# Fitting a helical minibinder to ClpS

This site on ClpS, the ATP-dependent Clp protease adapter protein, poses a mixed chemical problem. A loop presents hydrophobic side chains beside polar backbone groups, with aromatic rings on a neighboring helix and strand. Covering such a surface hides nonpolar atoms from water but also strips polar groups of their solvent partners.

All structures and outcomes here are model predictions, not experimental measurements.

Target: MTTPVEQERTQAEPVAEEGASADSPWMTLVWNDPVNLMSYVTYVFQKVFGYSKDHATKLMMDVHHKGRAVVSSGAKDKMEADVAKLHAAGLWATMQRSS

Starting binder: DKLEEYREAGKKVSKLLREKIQKAKDKIEEELEKIKDLLSEDEFNALIGYKNDEFSERNIKLYDELEELAKNEPDKEIYEDFALEYRRKKKELQ

Predicted starting complex, target first:
């Protein structure tokens, strides 16, 4: 089995109400996992994305409590790079279209 | 019936293991917080990385043991939830 939620997009659409923003057609998600410490996840978000400690902490809390968080959004190539950096840091990350 | 009892036991074991892992995470976070002010930010971040590596390695070994047990168990569903989550993570790390 691949990742449990690795889908390119939902068919039922999302909503395709209006089409996605051209500025952020893709998003990167990080999923909760049992092998990483919460403070490590916070540190990775600060290191990879340059976020403040407060913002990185909020994202980490979403990962821990809600099971996932959108940690970045933008062009496809940028999200692929973000996913690769997150994978290199040992986090469970995927990307999907925003709409 | 017997198969249903095994499935329920496996779910309970998987939940207990996740709870133990979370408690171990919480304990490590408490210890890190106690010494945070004794270290520079760079030293503390290095310690976080080091403790994360120790924690991850221990849990990877636990998942490997569960995976081996699942191969030998007549009803693999008892262990599959936990093992599948780990197998995905192990593959990503390679």
């Amino acid at each position: 089995m691949t990742t449990p939620v690795e889908q390119e997009r939902t068919q039922a659409e999302p909503v395709a109400e209006e089409g996605a923003s051209a500025d952020s057609p893709w998003m990167t998600l990080v999923w909760n996992d049992p092998v990483n410490l919460m403070s490590y996840v916070t540190y990775v978000f600060q290191k990879v994305f340059g976020y403040s400690k407060d913002h990185a902490t909020k994202l980490m809390m979403d990962v821990h409590h809600k099971g996932r968080a959108v940690v970045s959004s933008g062009a496809k190539d940028k999200m692929e790079a973000d996913v690769a950096k997150l994978h290199a840091a040992g986090l469970w990350a995927t990307m999907q279209r925003s709409s | 019936d017997k198969l249903e009892e095994y499935r329920e036991a496996g779910k309970k074991v998987s939940k207990l293991l996740r709870e133990k892992i979370q408690k171990a995470k919480d304990k490590i976070e408490e210890e890190l917080e106690k010494i945070k002010d004794l270290l520079s930010e760079d030293e503390f971040n290095a310690l976080i990385g080091y403790k994360n590596d120790e924690f991850s390695e221990r849990n990877i070994k636990l998942y490997d043991e569960l995976e081996e047990l699942a191969k030998n168990e007549p009803d693999k569903e008892i262990y599959e939830d936990f093992a599948l989550e780990y197998r995905r993570k192990k593959k990503e790390l390679q």

Each step mutates the baseline, the best binder so far.

## 1. I48F+S56D

On binder helix 2, I48 rests against target S39 and Y40, while S56 hydrogen-bonds to the target V35 backbone. The model suggests that the pair leaves affinity far lower, with no reliable pose. A bulky ring may crowd the site, or aspartate may suit the backbone poorly. The baseline stays.

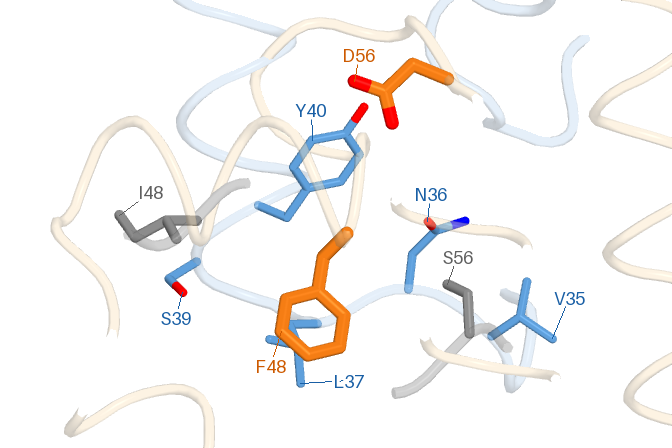
I48F+S56D overlaid on the baseline pose near target V35, S39 and Y40, with old side chains gray, new ones orange and target residues blue. In every panel, a dashed line is a polar contact in that particular model; some don't hold up in repeat predictions, and the text doesn't count them.

## 2. I60S+E92A

I60 on helix 2 has no stable target contact; E92 on helix 3 leans on target W92. Here the predicted effect is lower affinity. The pose is uncertain, so contacts cannot explain the drop. Neither mutation is kept.

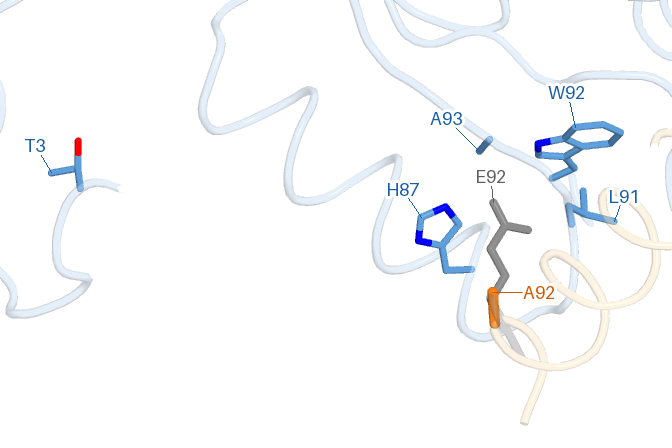
E92A near target H87, W92 and A93.

## 3. N52P+R88K

N52 on helix 2 hydrogen-bonds to target N36 and the L37 backbone; R88 on helix 3 touches target W92. Scoring suggests much poorer binding, and the pair is dropped. No dependable pose emerges. Proline lacks the side-chain amide and may also distort the helix.

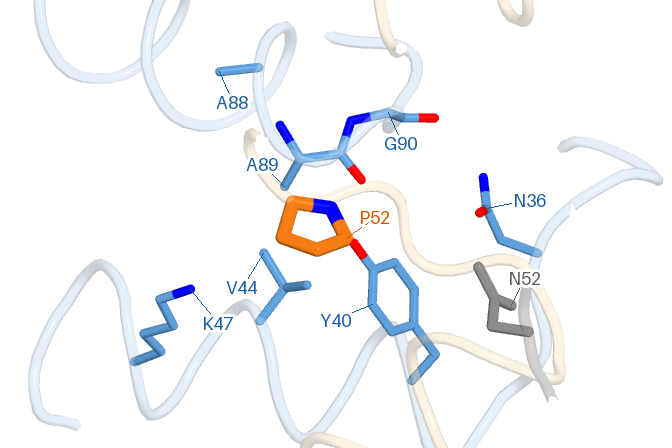
N52P overlaid on the baseline pose, with target N36 and Y40.

## 4. I28D+R88M

I28 on helix 1 contacts target L37, and R88 meets target W92. With these mutations, the complex is expected to form far less readily. Placement is unresolved, though a short carboxylate would plausibly be a poor neighbor for leucine. The baseline stands.

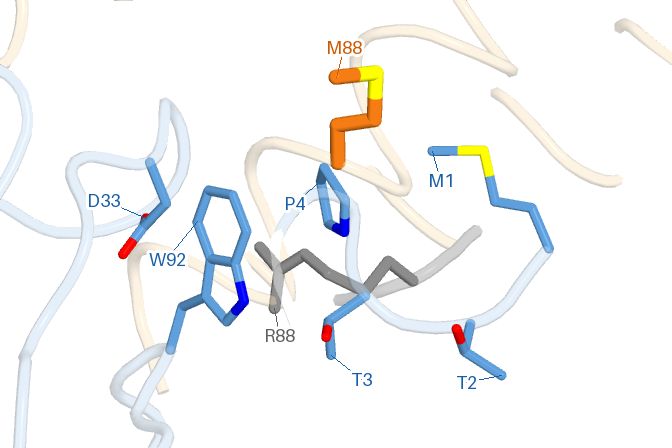
R88M overlaid on the baseline pose, with target D33 and W92.

## 5. N52Y+E92Y

N52 bonds to the target loop beside Y40, and E92 touches target W92. The model puts affinity far lower, so both tyrosines are discarded. There is no trustworthy pose; a large ring probably cannot reproduce asparagine's close hydrogen bonds.

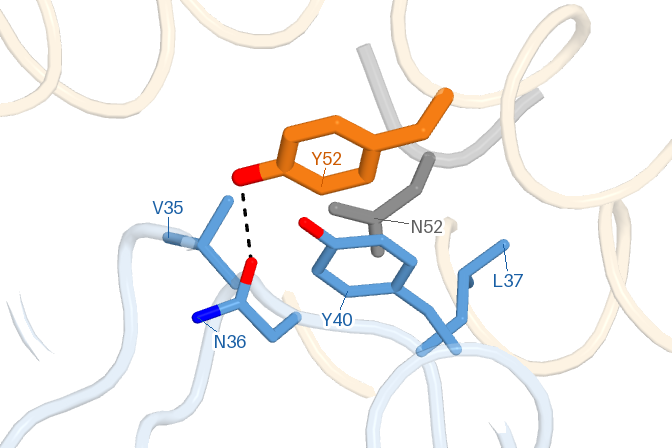
N52Y beside target N36, L37 and Y40.

## 6. I21L+Q22N

On helix 1, I21 grazes target P34, and Q22 grazes target M38 and H64. The predicted effect is a steep loss of affinity, with no settled pose. Such faint contacts do not explain why conservative changes cost so much. Neither is retained.

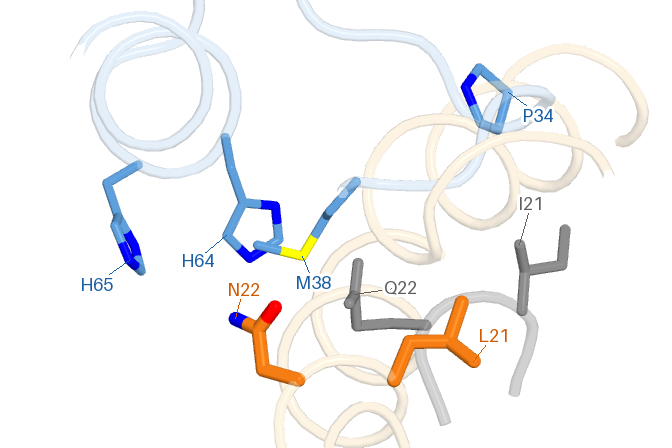
I21L+Q22N overlaid on the baseline pose, with target P34, M38 and H64.

## 7. N52L+F55K

N52 bonds to target N36 and L37, while F55, one turn along, covers target V35 and L37. Scoring points to far poorer binding, and the baseline holds. The pose is unreliable. Leucine cannot make the amide's hydrogen bonds, and lysine likely brings charge onto a nonpolar patch.

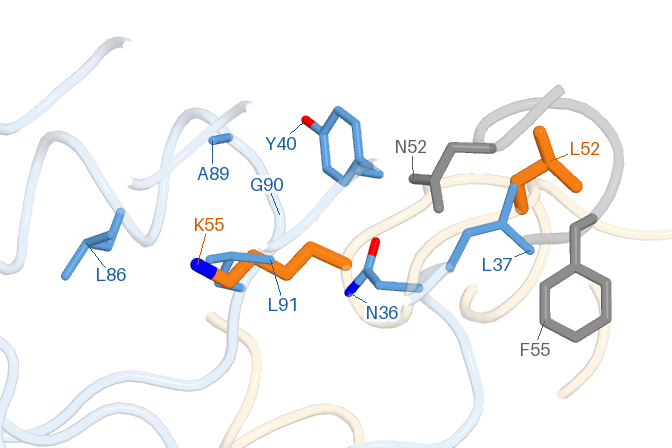
N52L+F55K overlaid on the baseline pose, with target N36, L37 and Y40.

## 8. K25A+N45F

K25 on helix 1 bonds to the backbone of target D33 and N36 and touches P34 and L37. N45 on helix 2 meets target Y43. The mutated binder is predicted to form its complex more readily and becomes the baseline.

A25 only brushes target L37, while F45 lies against target Y43. Binder F55 gains target N36, I60 gains target V35, and E85 loses target P34. Aromatic pairing or removal of the long lysine may improve the fit; their contributions are inseparable.

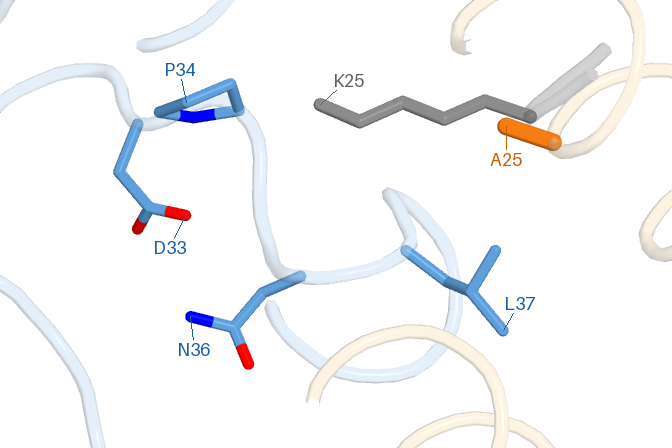
K25A beside target D33, P34, N36 and L37.

## 9. F45Y+F55K

F45 contacts target Y43, and F55 spans target V35, N36 and L37. The model suggests far lower affinity, without a credible pose, and the pair is set aside. F55K now appears in two large losses, consistent with this patch preferring a hydrophobic cover.

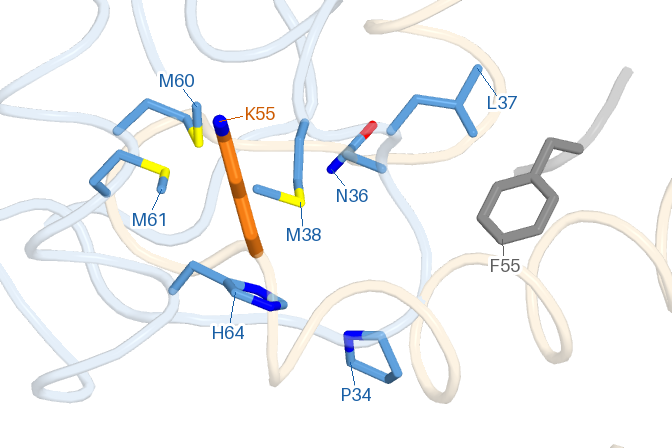
F55K overlaid on the baseline pose, with target P34, N36 and L37.

## 10. G49K+I60S

On helix 2, G49 skims target Y40, and I60 rests on target V35. Together the mutations raise predicted affinity greatly, and both carry forward.

K49 and S60 touch those same residues only lightly. On helix 3, Y86 gains target P34 and W92, and K90 reaches W92 as binder E92 releases it. The benefit may come from this indirect rearrangement. I60S also appeared in step 2's loss, so context seems to matter.

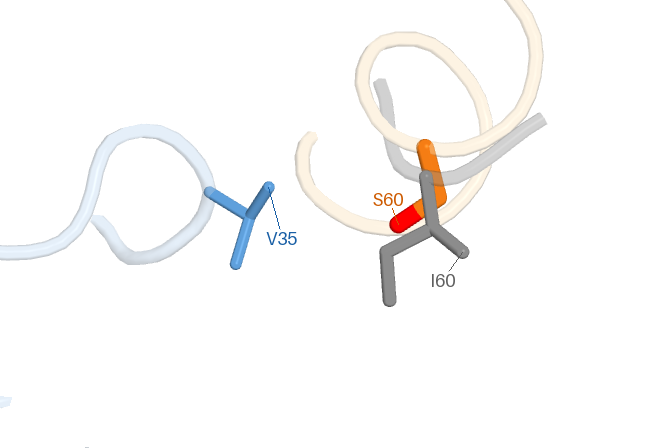
I60S beside target V35.

## 11. L3K+N59V

L3 on helix 1 makes no lasting target contact; N59 on helix 2 now just grazes target P34 and V35. Scoring suggests better binding, making this the baseline. V59 settles against target V35, K3 stays off the interface, and F55 loses target N36. The valine pairing is a plausible cause, though not tested alone.

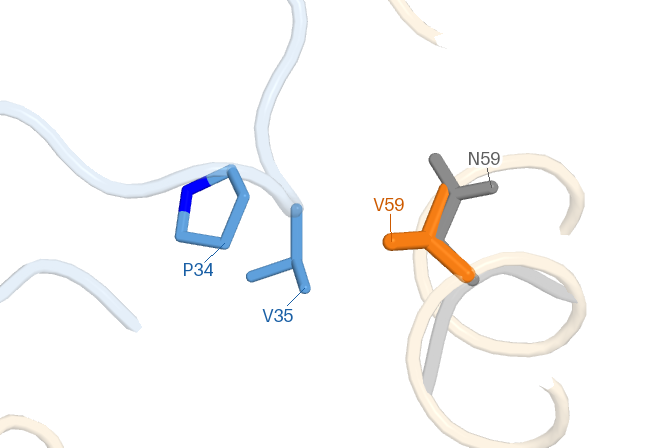
N59V beside target P34 and V35.

## 12. F55I+S56F

F55 covers target V35 and L37, and S56 bonds to the V35 backbone. The complex is expected to form far less readily, leaving the baseline unchanged. No clear pose results. Shifting the ring by one position may spoil the packing while sacrificing serine's hydrogen bond.

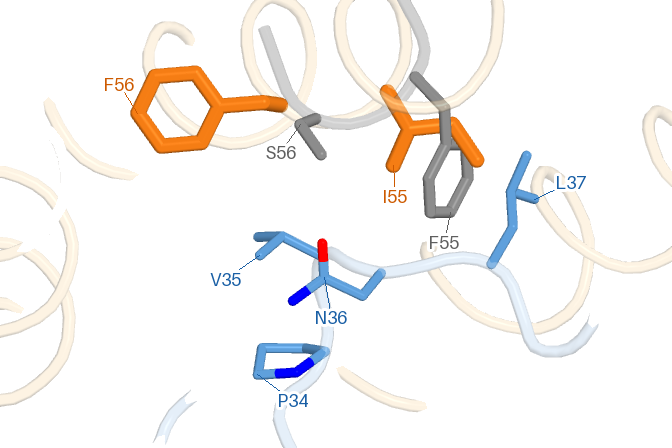
F55I+S56F beside target P34, V35, N36 and L37.

## 13. I28E+S60H

I28 sits against target L37, while S60 skims target V35. Modelled affinity is lower, and neither mutation stays. E28 and H60 preserve those contacts, so the cost may be chemical: as in step 4, an acid faces a leucine.

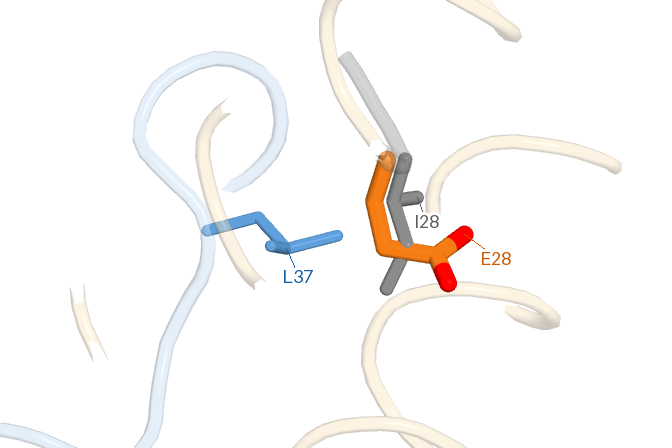
I28E beside target L37.

## 14. K89Q+Q94I

K89 on helix 3 now lies on target W92. The binder's terminal Q94 also touches W92 and hydrogen-bonds to target H87 and G90. The pair lowers predicted affinity and is dropped.

Q89 makes only glancing contacts, I94 has no stable ones, and binder L93 loses its backbone bonds to target H87 and A93. The tail appears to come loose.

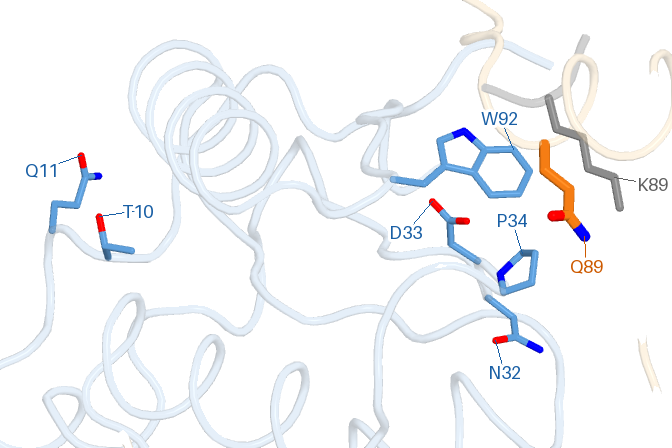
K89Q near target N32, D33, P34 and W92.

## 15. K49V+Y86I

K49 brushes target Y40, while Y86 bridges target P34, V35 and W92. Scoring indicates poorer binding, so the baseline remains.

V49 engages target Y40 and Y43, but I86 disengages. Binder K89 and K90 lose target W92, and L93 loses target W31. Losing the aromatic bridge probably outweighs the added packing.

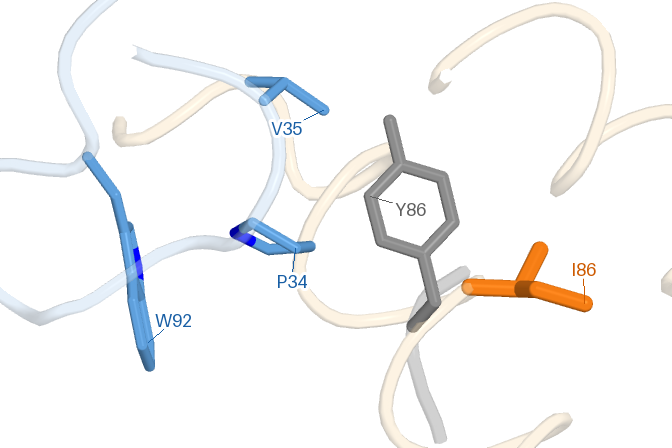
Y86I near target P34, V35 and W92.

## 16. I21W+K89Q

I21 lightly touches target P34, and K89 rests on target W92. The complex is predicted to form much less readily, and both mutations are discarded.

W21 finds no steady partner. Q89 keeps target W92, yet binder L93 and Q94 lose their backbone bonds to the target. Both K89Q variants loosen the tail, suggesting that lysine helps position it.

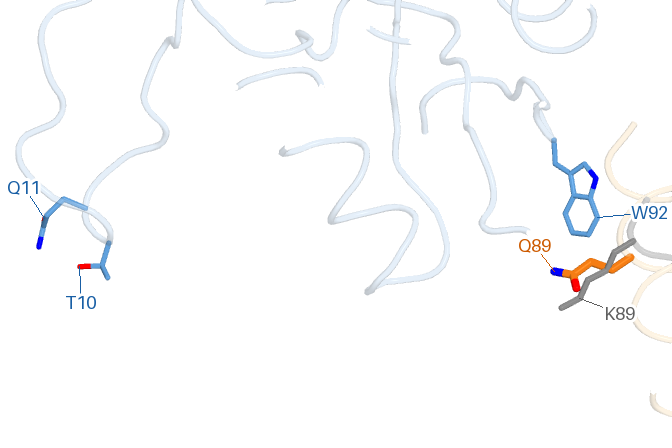
K89Q near target T10, Q11 and W92.

## 17. N52L+V59M

N52 bonds to target N36 and L37, and V59 contacts target V35. The model leaves affinity far below the baseline, which is retained. The pose is again uncertain, as with every N52 replacement, pointing to the lost amide, although methionine may contribute.

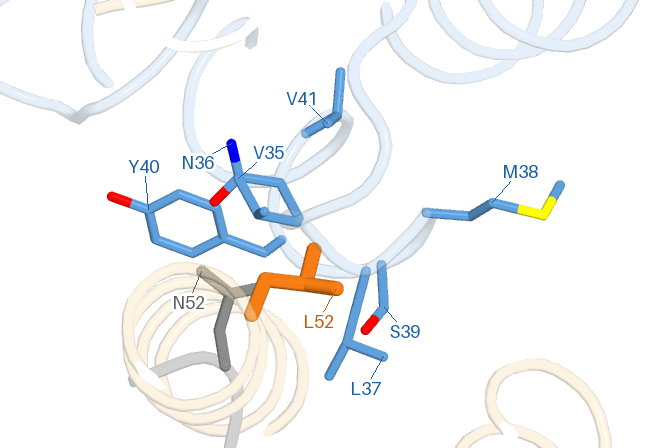
N52L overlaid on the baseline pose, with target N36, L37 and Y40.

## 18. E29L+S56A

E29 on helix 1 hydrogen-bonds to the backbone of target M38 and S39 and to the S39 hydroxyl. S56 bonds to the target V35 backbone. The predicted effect is sharply lower affinity, and the pair is rejected.

L29 and A56 still touch target S39 and V35, respectively, but the hydrogen bonds vanish and I28 loses target L37. Packing alone apparently cannot replace those bonds.

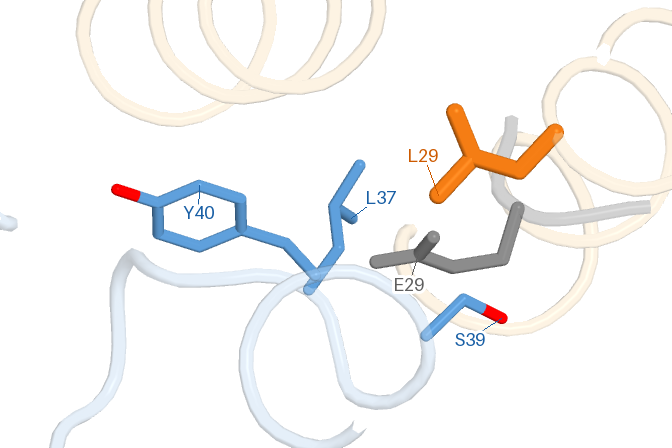
E29L near target L37, S39 and Y40, with the old binder overlaid on the new pose.

## What ClpS wants from a binder

The best design carries L3K+K25A+N45F+G49K+N59V+I60S. It has a confidently modelled interface and is predicted to bind far better than the start.

Final binder: DKKEEYREAGKKVSKLLREKIQKAADKIEEELEKIKDLLSEDEFFALIKYKNDEFSERVSKLYDELEELAKNEPDKEIYEDFALEYRRKKKELQ

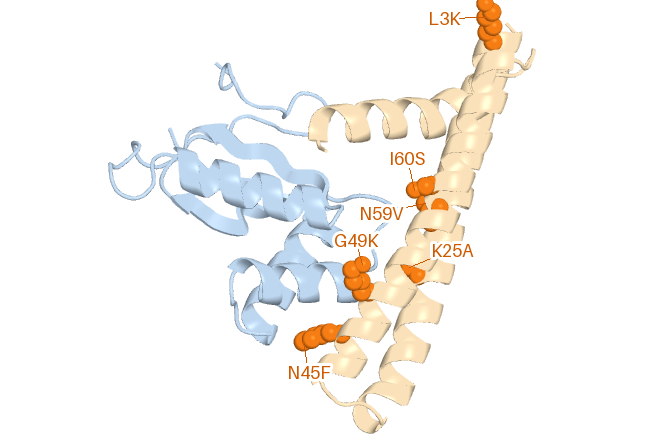
The final complex, with the target pale blue, the binder pale orange and side chains that differ from the start as orange spheres.

Because mutations come in pairs, preferences at single positions are inferences. The predictions favor polar partners for the target backbone from V35 to S39: a carboxylate at binder position 29, an amide at 52 and a small hydroxyl at 56. Around these they favor hydrophobic cover, with binder I28, F55 and V59 over target L37 and V35, I48 on target Y40, and F45 on target Y43.

On helix 3, they favor an aromatic Y86 linking the target loop to W92, lysines at binder 89 and 90 along that tryptophan, and a tail hydrogen-bonded to target H87, G90 and A93. They disfavor charge at binder 28 or 55, bulky rings at 48, 52 or 56, and trading the interface hydrogen bonds of E29, N52 or S56 for nonpolar contact.